The starting design is a nanobody directed at an excisionase family DNA binding protein from Nonomuraea, and it rests on the target with framework residues as well as its CDR loops.

Target: MTIEKLGDKLFATVPEVSRILRADERTIRKAIGEGQIPATKVGAIHRVPVAWLRGQALLNAPDIEVEVISSAA

Starting nanobody: QVQLQESGGGLVQAGGSLRLSCAASGSDVSSGIMTWYRQAPGKQREWVATMLVSGLVFYASSVEGRFTLSRDNAKNTVYLQMNSLKPEDTAVYYCNLDDRYGDYWGQGTQVTVSS

A model of the two together, with the target as the first chain:
């Protein structure tokens, strides 16, 4: 799963975080418990902010490059 | 085009150390998630360690405390320092860069740990 497939979600689940960060779920849960990954817990479910994930998963090159390719004929 | 080249593998006695390098060209090592995997013959590829864009690192439990992942942006290279090596660490080690354009793989470097 890539970060783009989260769409407009505000929060991601541990399995989603695991796929995006390419680390196993046990390690993700440990990192949440140690405060390295921000999360809130609702019942048994951890909720990780997608905004935080975007900053960690890729250097946001401007979408201007995509727009330039489509318009710079 | 993006190319990743692993190096630094070899034969080492159990308890020894090796440092693997993953040198990138065509993209910056800081532009996405850098990950090391390993694969022993006849086994599924196994996650080893991940470095996030911020430099935060996660390790598989089997290597935590023994392996250290680091990044040198000036050399455009990521390093995996492997200490206290065990025979079960024997594998081909691959680096991966996952950025906004896609994911890229190196050719791998062989690590063999003898007992």

Numbering is sequential along each chain, not an antibody scheme, and residues belong to the binder unless labelled as the target's. What each sequence change does is inferred from modelling, so structures and outcomes alike are computed rather than measured.

Target R22, in a loop, forms salt bridges with D98 and D103 of CDR3 and a hydrogen bond with framework Y37. W47 and T50 hydrogen-bond to that loop's backbone. CDR2 lies along target Q56 and reaches target Q36 and I37, while I33 of CDR1 touches target L21 and A57. Framework E64 pairs with target K30. Each design below modifies the incumbent, the best design so far, and is compared with it.

## Design 1: CDR2

With L52->T, V53->K, L56->M and F58->L together, predicted affinity rises. T52 gives up target L21 but uses its hydroxyl-bearing side chain at the polar target Q56, gaining a hydrogen bond. K53 keeps the backbone bond to that glutamine and extends to target L59. The longer, flexible M56 adds target I37 and W52, and V57 gains a backbone bond to target Q36. L58 stays on target T27, trading target A31 and I37 for A23. No single replacement can be credited, and all four enter the incumbent.

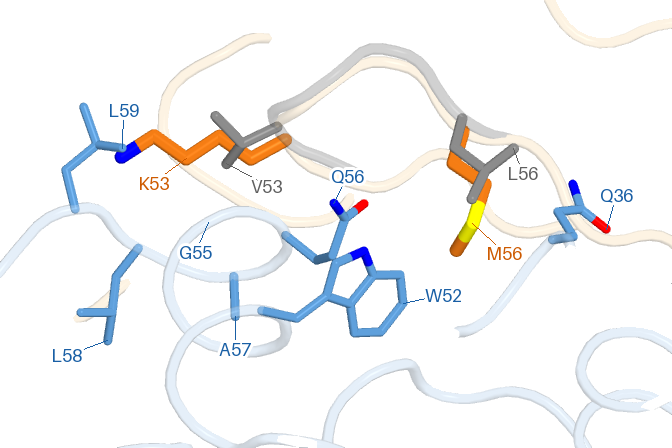
V53->K and L56->M near target Q36, W52 and Q56, with old side chains gray, new ones orange and target residues blue. Each close-up shows one of several predicted models, with close polar atoms joined by dashes; the text counts only contacts that most of the models share.

## Design 2: position 53

K53->P is predicted to be harmful. Proline has no backbone NH to donate and restricts the loop's shape, which may explain why position 53 loses its backbone bond to target Q56 and touches only target A57. S54 picks up a backbone bond to target Q56, apparently without making up the loss. K53 stays.

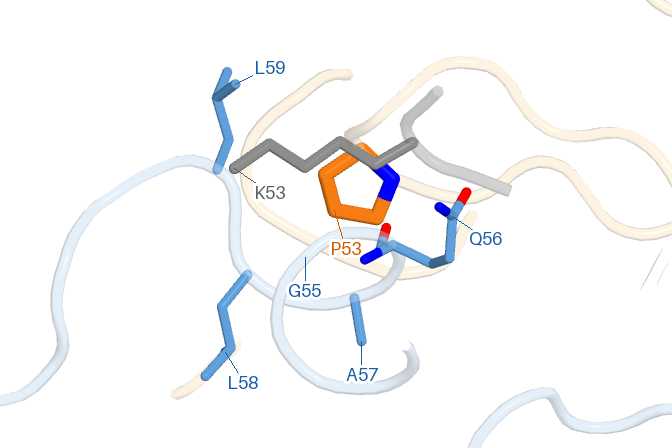
K53->P beside target G55 through L59.

## Design 3: CDR1

The CDR1 replacements D28->S and G32->R give higher predicted affinity. Neither position touches the target steadily before or after, and K53 even loses target A57 and L59, so contacts do not explain the gain. Added positive charge or altered loop shape might contribute. Both are carried forward.

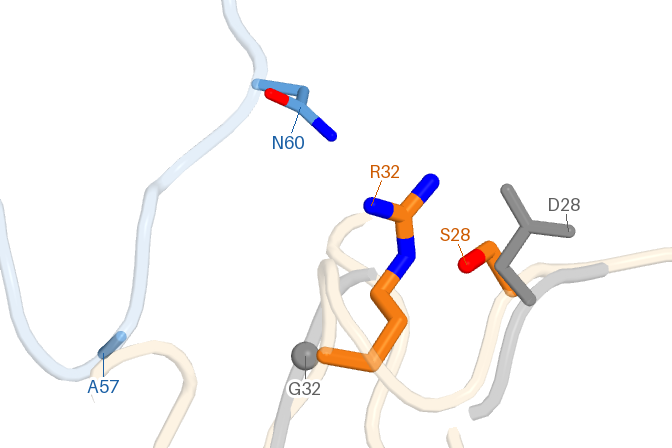
G32->R and D28->S with target A57 and N60.

## Design 4: positions 32 and 100

After R32->L and R100->S, predicted affinity falls sharply. Position 32 still has no steady contact, and the short S100 loses the arginine's contact with target P62. That seems little for such a drop; removing two positive charges may matter. The incumbent keeps both arginines.

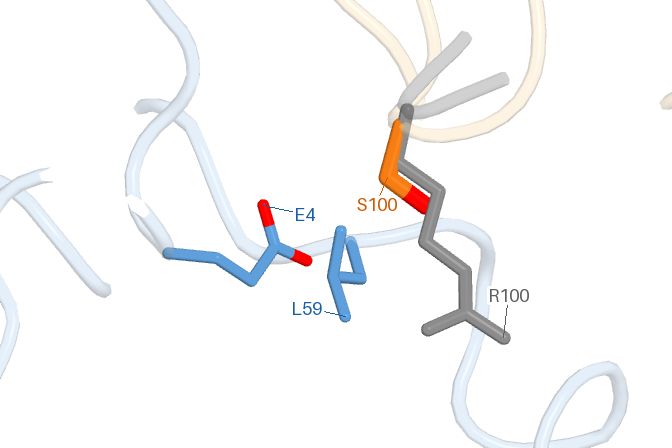
R100->S near target E4 and L59, with the old binder laid onto the new pose.

## Design 5: CDR2 and CDR3

Combining M56->F, L58->F, R100->Y and D103->A makes predicted affinity far lower. No reliable pose emerges, so new contacts cannot be read. Alanine cannot keep D103's salt bridge to target R22, and three added rings may crowd the interface, but the cause is unresolved. The incumbent stands.

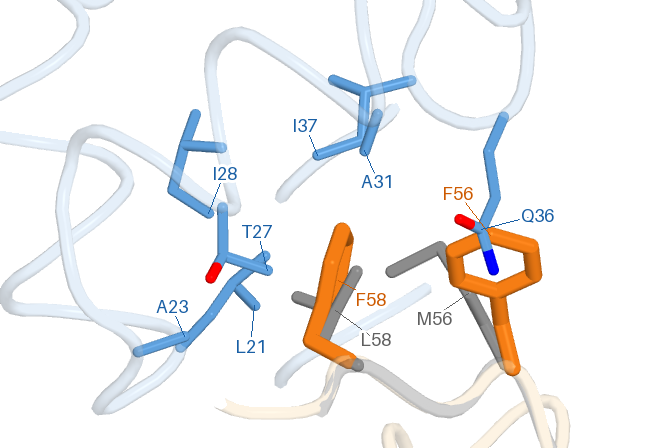
L58->F and M56->F near target T27, Q36 and I37, with the variant laid onto the earlier pose.

## Design 6: positions 98 and 100

Predicted affinity falls with D98->W and R100->T. The large W98 touches target T2, I20 and R22 and hydrogen-bonds to the target I20 backbone, while position 100 moves from target P62 to E4. However, the D98 salt bridge and Y37 hydrogen bond to target R22 disappear. Extra surface may be a poor substitute for charge pairing. Neither replacement is kept.

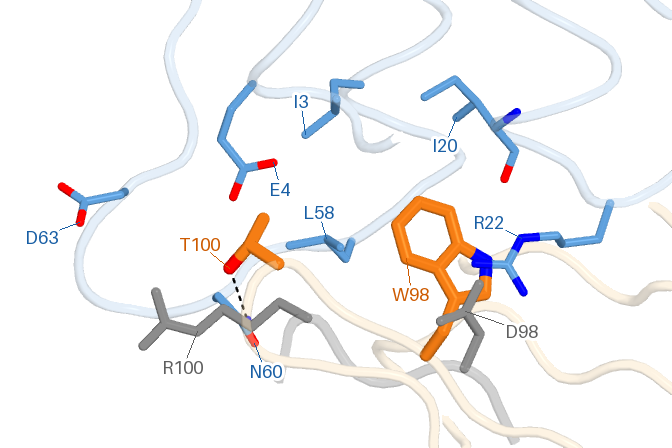
R100->T and D98->W near target E4, I20 and R22.

## Design 7: CDR2 and CDR3

The set K53->R, L58->Y, D98->S and R100->N is predicted to be very harmful. Its placement is too uncertain to interpret. Serine lacks the charge that pairs D98 with target R22, one plausible cause among four changes. The incumbent is unchanged.

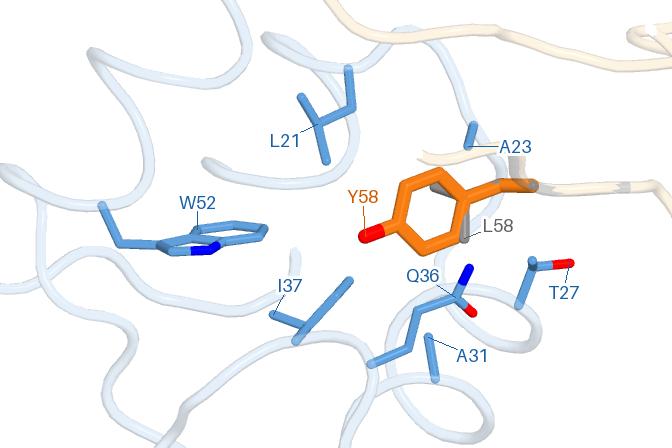
L58->Y near target A23, T27 and I37, with the variant laid onto the earlier pose.

## Design 8: position 53

On its own, K53->R leaves predicted affinity about level. Arginine, also long and positive, preserves the backbone bond and packing at target Q56 and adds target L58. This replacement alone is therefore unlikely to explain design 7. K53 remains.

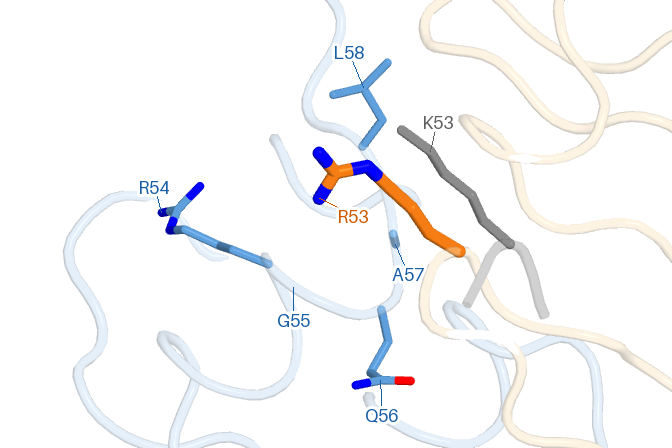
K53->R beside target R54 through L58.

## Design 9: position 96

N96->L in CDR3 is predicted to be harmless, though no improvement. Asparagine only grazes target R22, whereas the nonpolar leucine rests against it. R100 gains target E4, but Y37 loses its hydrogen bond to target R22. These changes may cancel, and N96 stays.

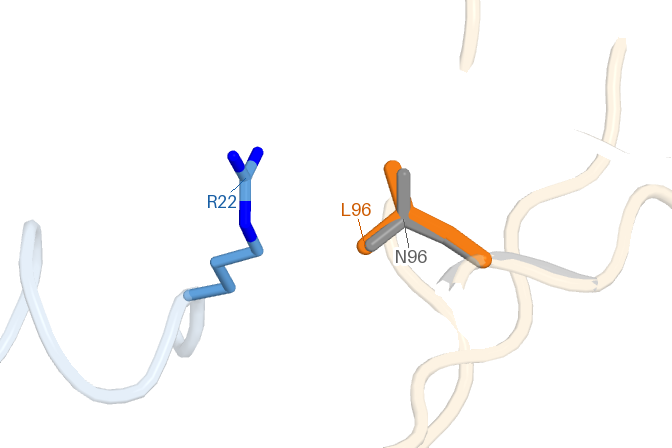
N96->L beside target R22, with the old binder laid onto the new pose.

## Design 10: positions 96 and 100

With N96->D and R100->A, predicted affinity is much lower. D96 forms a salt bridge with target R22, but D98 and D103 both lose theirs, suggesting that a third acid competes for the same arginine. A100 also loses target P62 and scarcely reaches target R22, so either replacement could be responsible. Both are dropped.

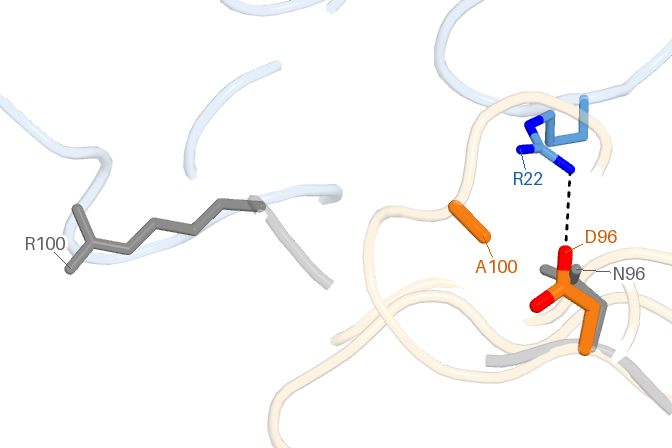
R100->A and N96->D around target R22, with the old binder laid onto the new pose.

## Design 11: CDR1 and CDR2

R32->S, I33->V, T50->V and K53->W together make predicted affinity fall steeply. There is no trustworthy pose. Valine lacks the hydroxyl T50 offers the backbone of target L21 and R22, and V33 has less reach toward target L21 and A57, but these are only candidate explanations. The incumbent holds.

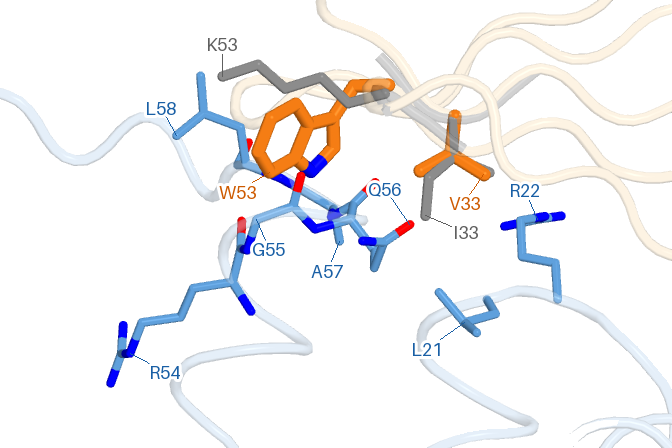
I33->V and K53->W near target L21, Q56 and A57, with the variant laid onto the earlier pose.

## Design 12: positions 58 and 59

The CDR2 pair L58->M and Y59->I is predicted to be harmful. Methionine reaches further, adding target L21 and I28, and R32 gains target L58. Position 59 only brushes target T27 either way. V57 loses its backbone bond to target Q36, though whether that causes the drop is unclear. The pair is set aside.

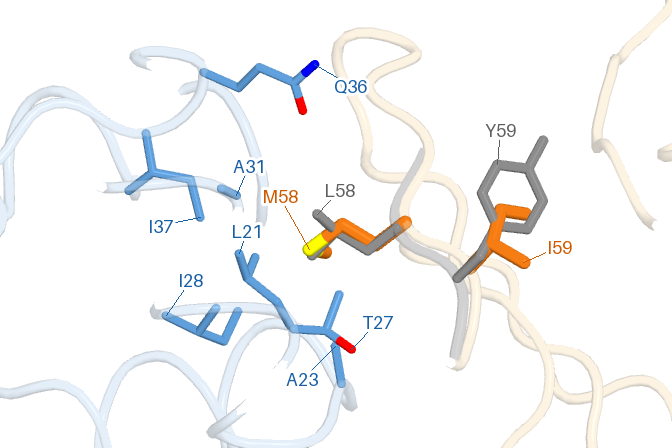
L58->M and Y59->I near target L21, T27 and I28.

## Design 13: position 96

For N96->Y, predicted affinity is lower. Like leucine, tyrosine lies against target R22 at the expense of Y37's hydrogen bond. Here D98 also loses packing on that arginine, and S61 loses a hydrogen bond to target R26, although I33 gains target I20. The bulkier ring may disturb its neighbors more than leucine does. N96 is retained.

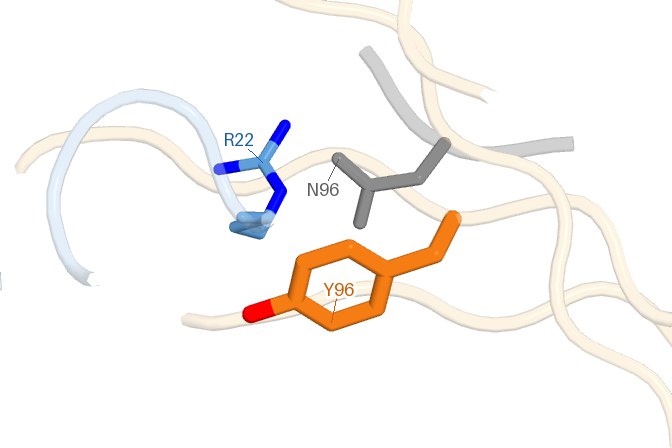
N96->Y beside target R22.

## Design 14: position 33

I33->L in CDR1 is predicted to be helpful. Leucine keeps target L21 and A57 and adds target R22. T35 now touches target R22 too, R32 meets target L58, and K53 hydrogen-bonds to the target R54 backbone, while T50 loses its bond to the target R22 backbone. Leucine is the same size as isoleucine but branches further from the backbone, so shape probably accounts for the gain. L33 joins the incumbent.

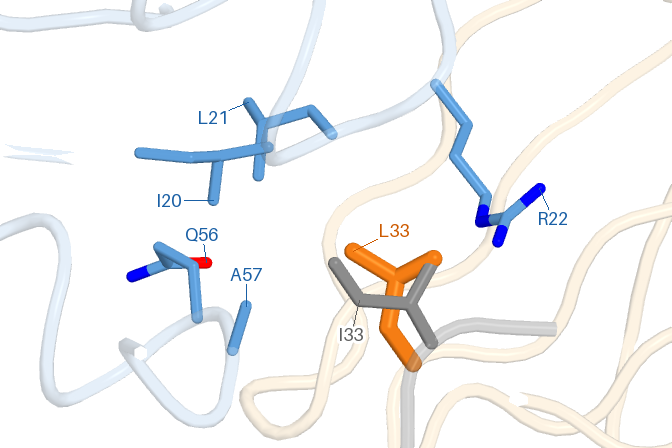
I33->L among target L21, R22 and A57.

## Design 15: position 58

L58->F, restoring the starting residue, barely moves predicted affinity. The ring keeps target T27 and trades target A23 for L21, A31 and I37. T50 regains its bond to the target R22 backbone, but V57 loses its bond to target Q36 and D103 its packing on target R22. This largely nonpolar patch seems to accept either side chain. L58 stays.

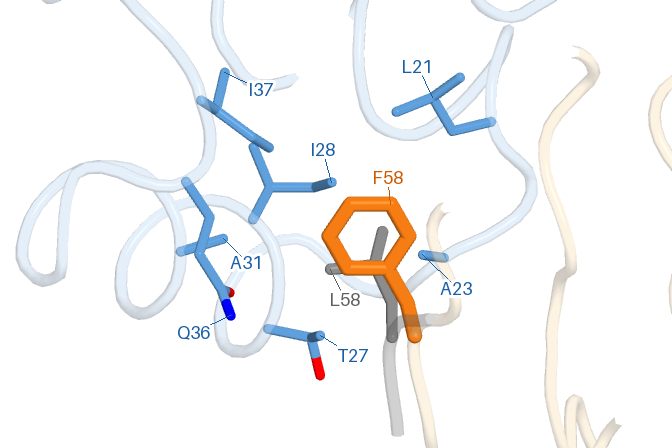
L58->F among target L21, T27, A31 and I37.

## Design 16: all three CDRs

Predicted affinity falls a long way with L33->F, T35->Y, S54->N and N96->D. The pose cannot be trusted. Two rings where L33 and T35 meet target R22 might crowd it, and asparagine may not reproduce S54's hydrogen bond to target Q56. None of the four is kept.

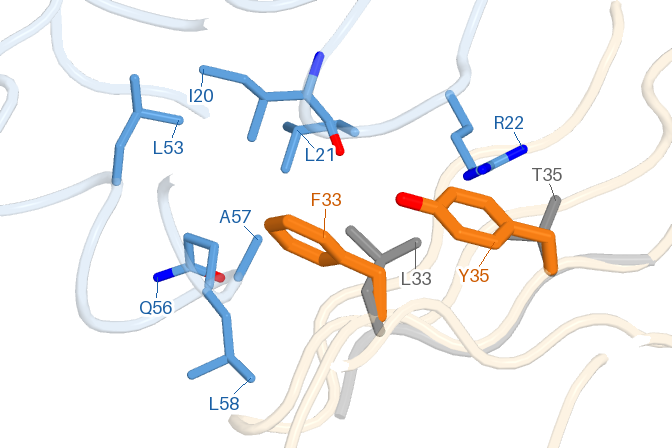
L33->F and T35->Y near target L21, R22 and A57, with the variant laid onto the earlier pose.

## Design 17: position 98

D98->G alone gives lower predicted affinity. Without a side chain, position 98 loses its salt bridge and hardly contacts target R22; T35 and Y37 also let go of that arginine, and K53 of target R54. New hydrogen bonds from T50, Y59 and N96 apparently do not compensate. This supports a role for the acid, although glycine may also loosen CDR3. D98 stays.

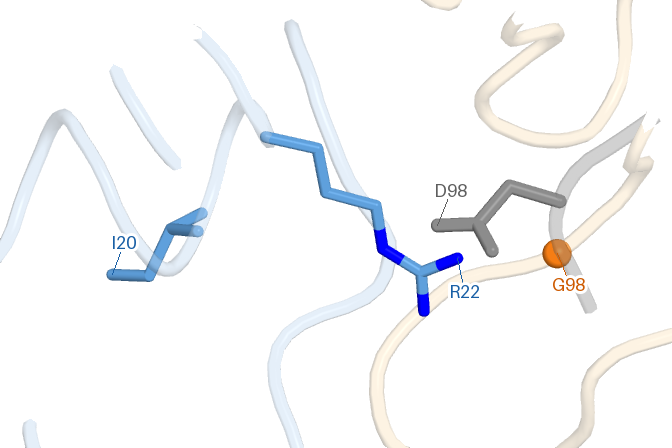
D98->G near target I20 and R22.

## Design 18: CDR1 and CDR3

The combination S31->V, L33->R, Y101->F and D103->L is predicted to be strongly harmful. No dependable pose results. S31 and Y101 only skim target L58 and N60 in the incumbent. Likelier causes are the positive R33 beside target R22 and the removal of D103's negative charge. The incumbent stands.

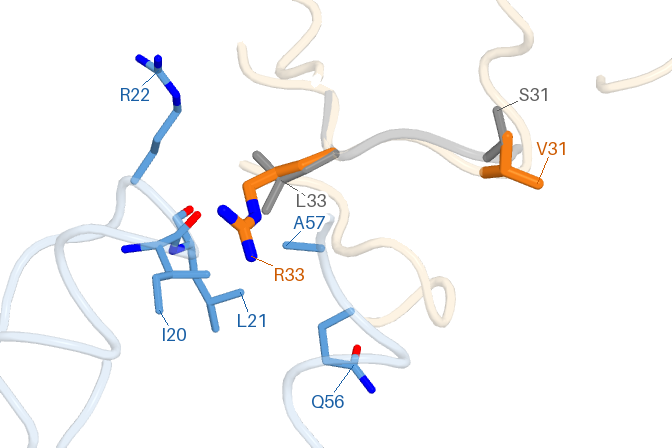
L33->R and S31->V near target L21, R22 and A57, with the variant laid onto the earlier pose.

## What the predictions favor

Design 14 is the best overall, with a confidently modelled interface and far higher predicted affinity than the start. It carries D28->S, G32->R, I33->L, L52->T, V53->K, L56->M and F58->L.

Final nanobody: QVQLQESGGGLVQAGGSLRLSCAASGSSVSSRLMTWYRQAPGKQREWVATMTKSGMVLYASSVEGRFTLSRDNAKNTVYLQMNSLKPEDTAVYYCNLDDRYGDYWGQGTQVTVSS

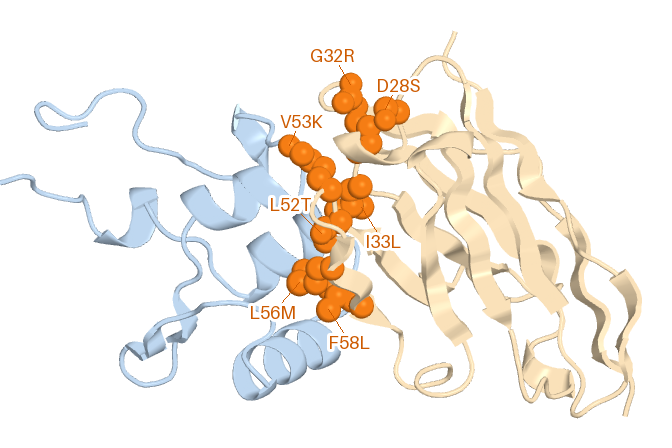
The whole final complex, target pale blue and binder pale orange, with side chains that differ from the start as orange spheres.

The predictions favor surrounding target R22 with acids at 98 and 103, Y37's hydroxyl and a nonpolar leucine at 33, with W47 and T50 bonding to the nearby target backbone. Only positions 33 and 98 among these have support from single replacements. Framework S61 and E64, both untested, supply polar partners for target R26 and K30.

In CDR2, the favored pattern is small hydroxyl side chains at 52 and 54 for target Q56, lysine or arginine at 53 with its backbone bond intact, methionine at 56 against target I37 and W52, and leucine or phenylalanine at 58. Arginines at 32 and 100 seem worth keeping: every design replacing either has lower predicted affinity, though always alongside other changes.

The predictions argue against proline at 53, tyrosine at 96 and removing the acid at 98, and more tentatively against losing D103 or adding an acid at 96. Extra contacts are unlikely to help when they cost the existing pairing with target R22.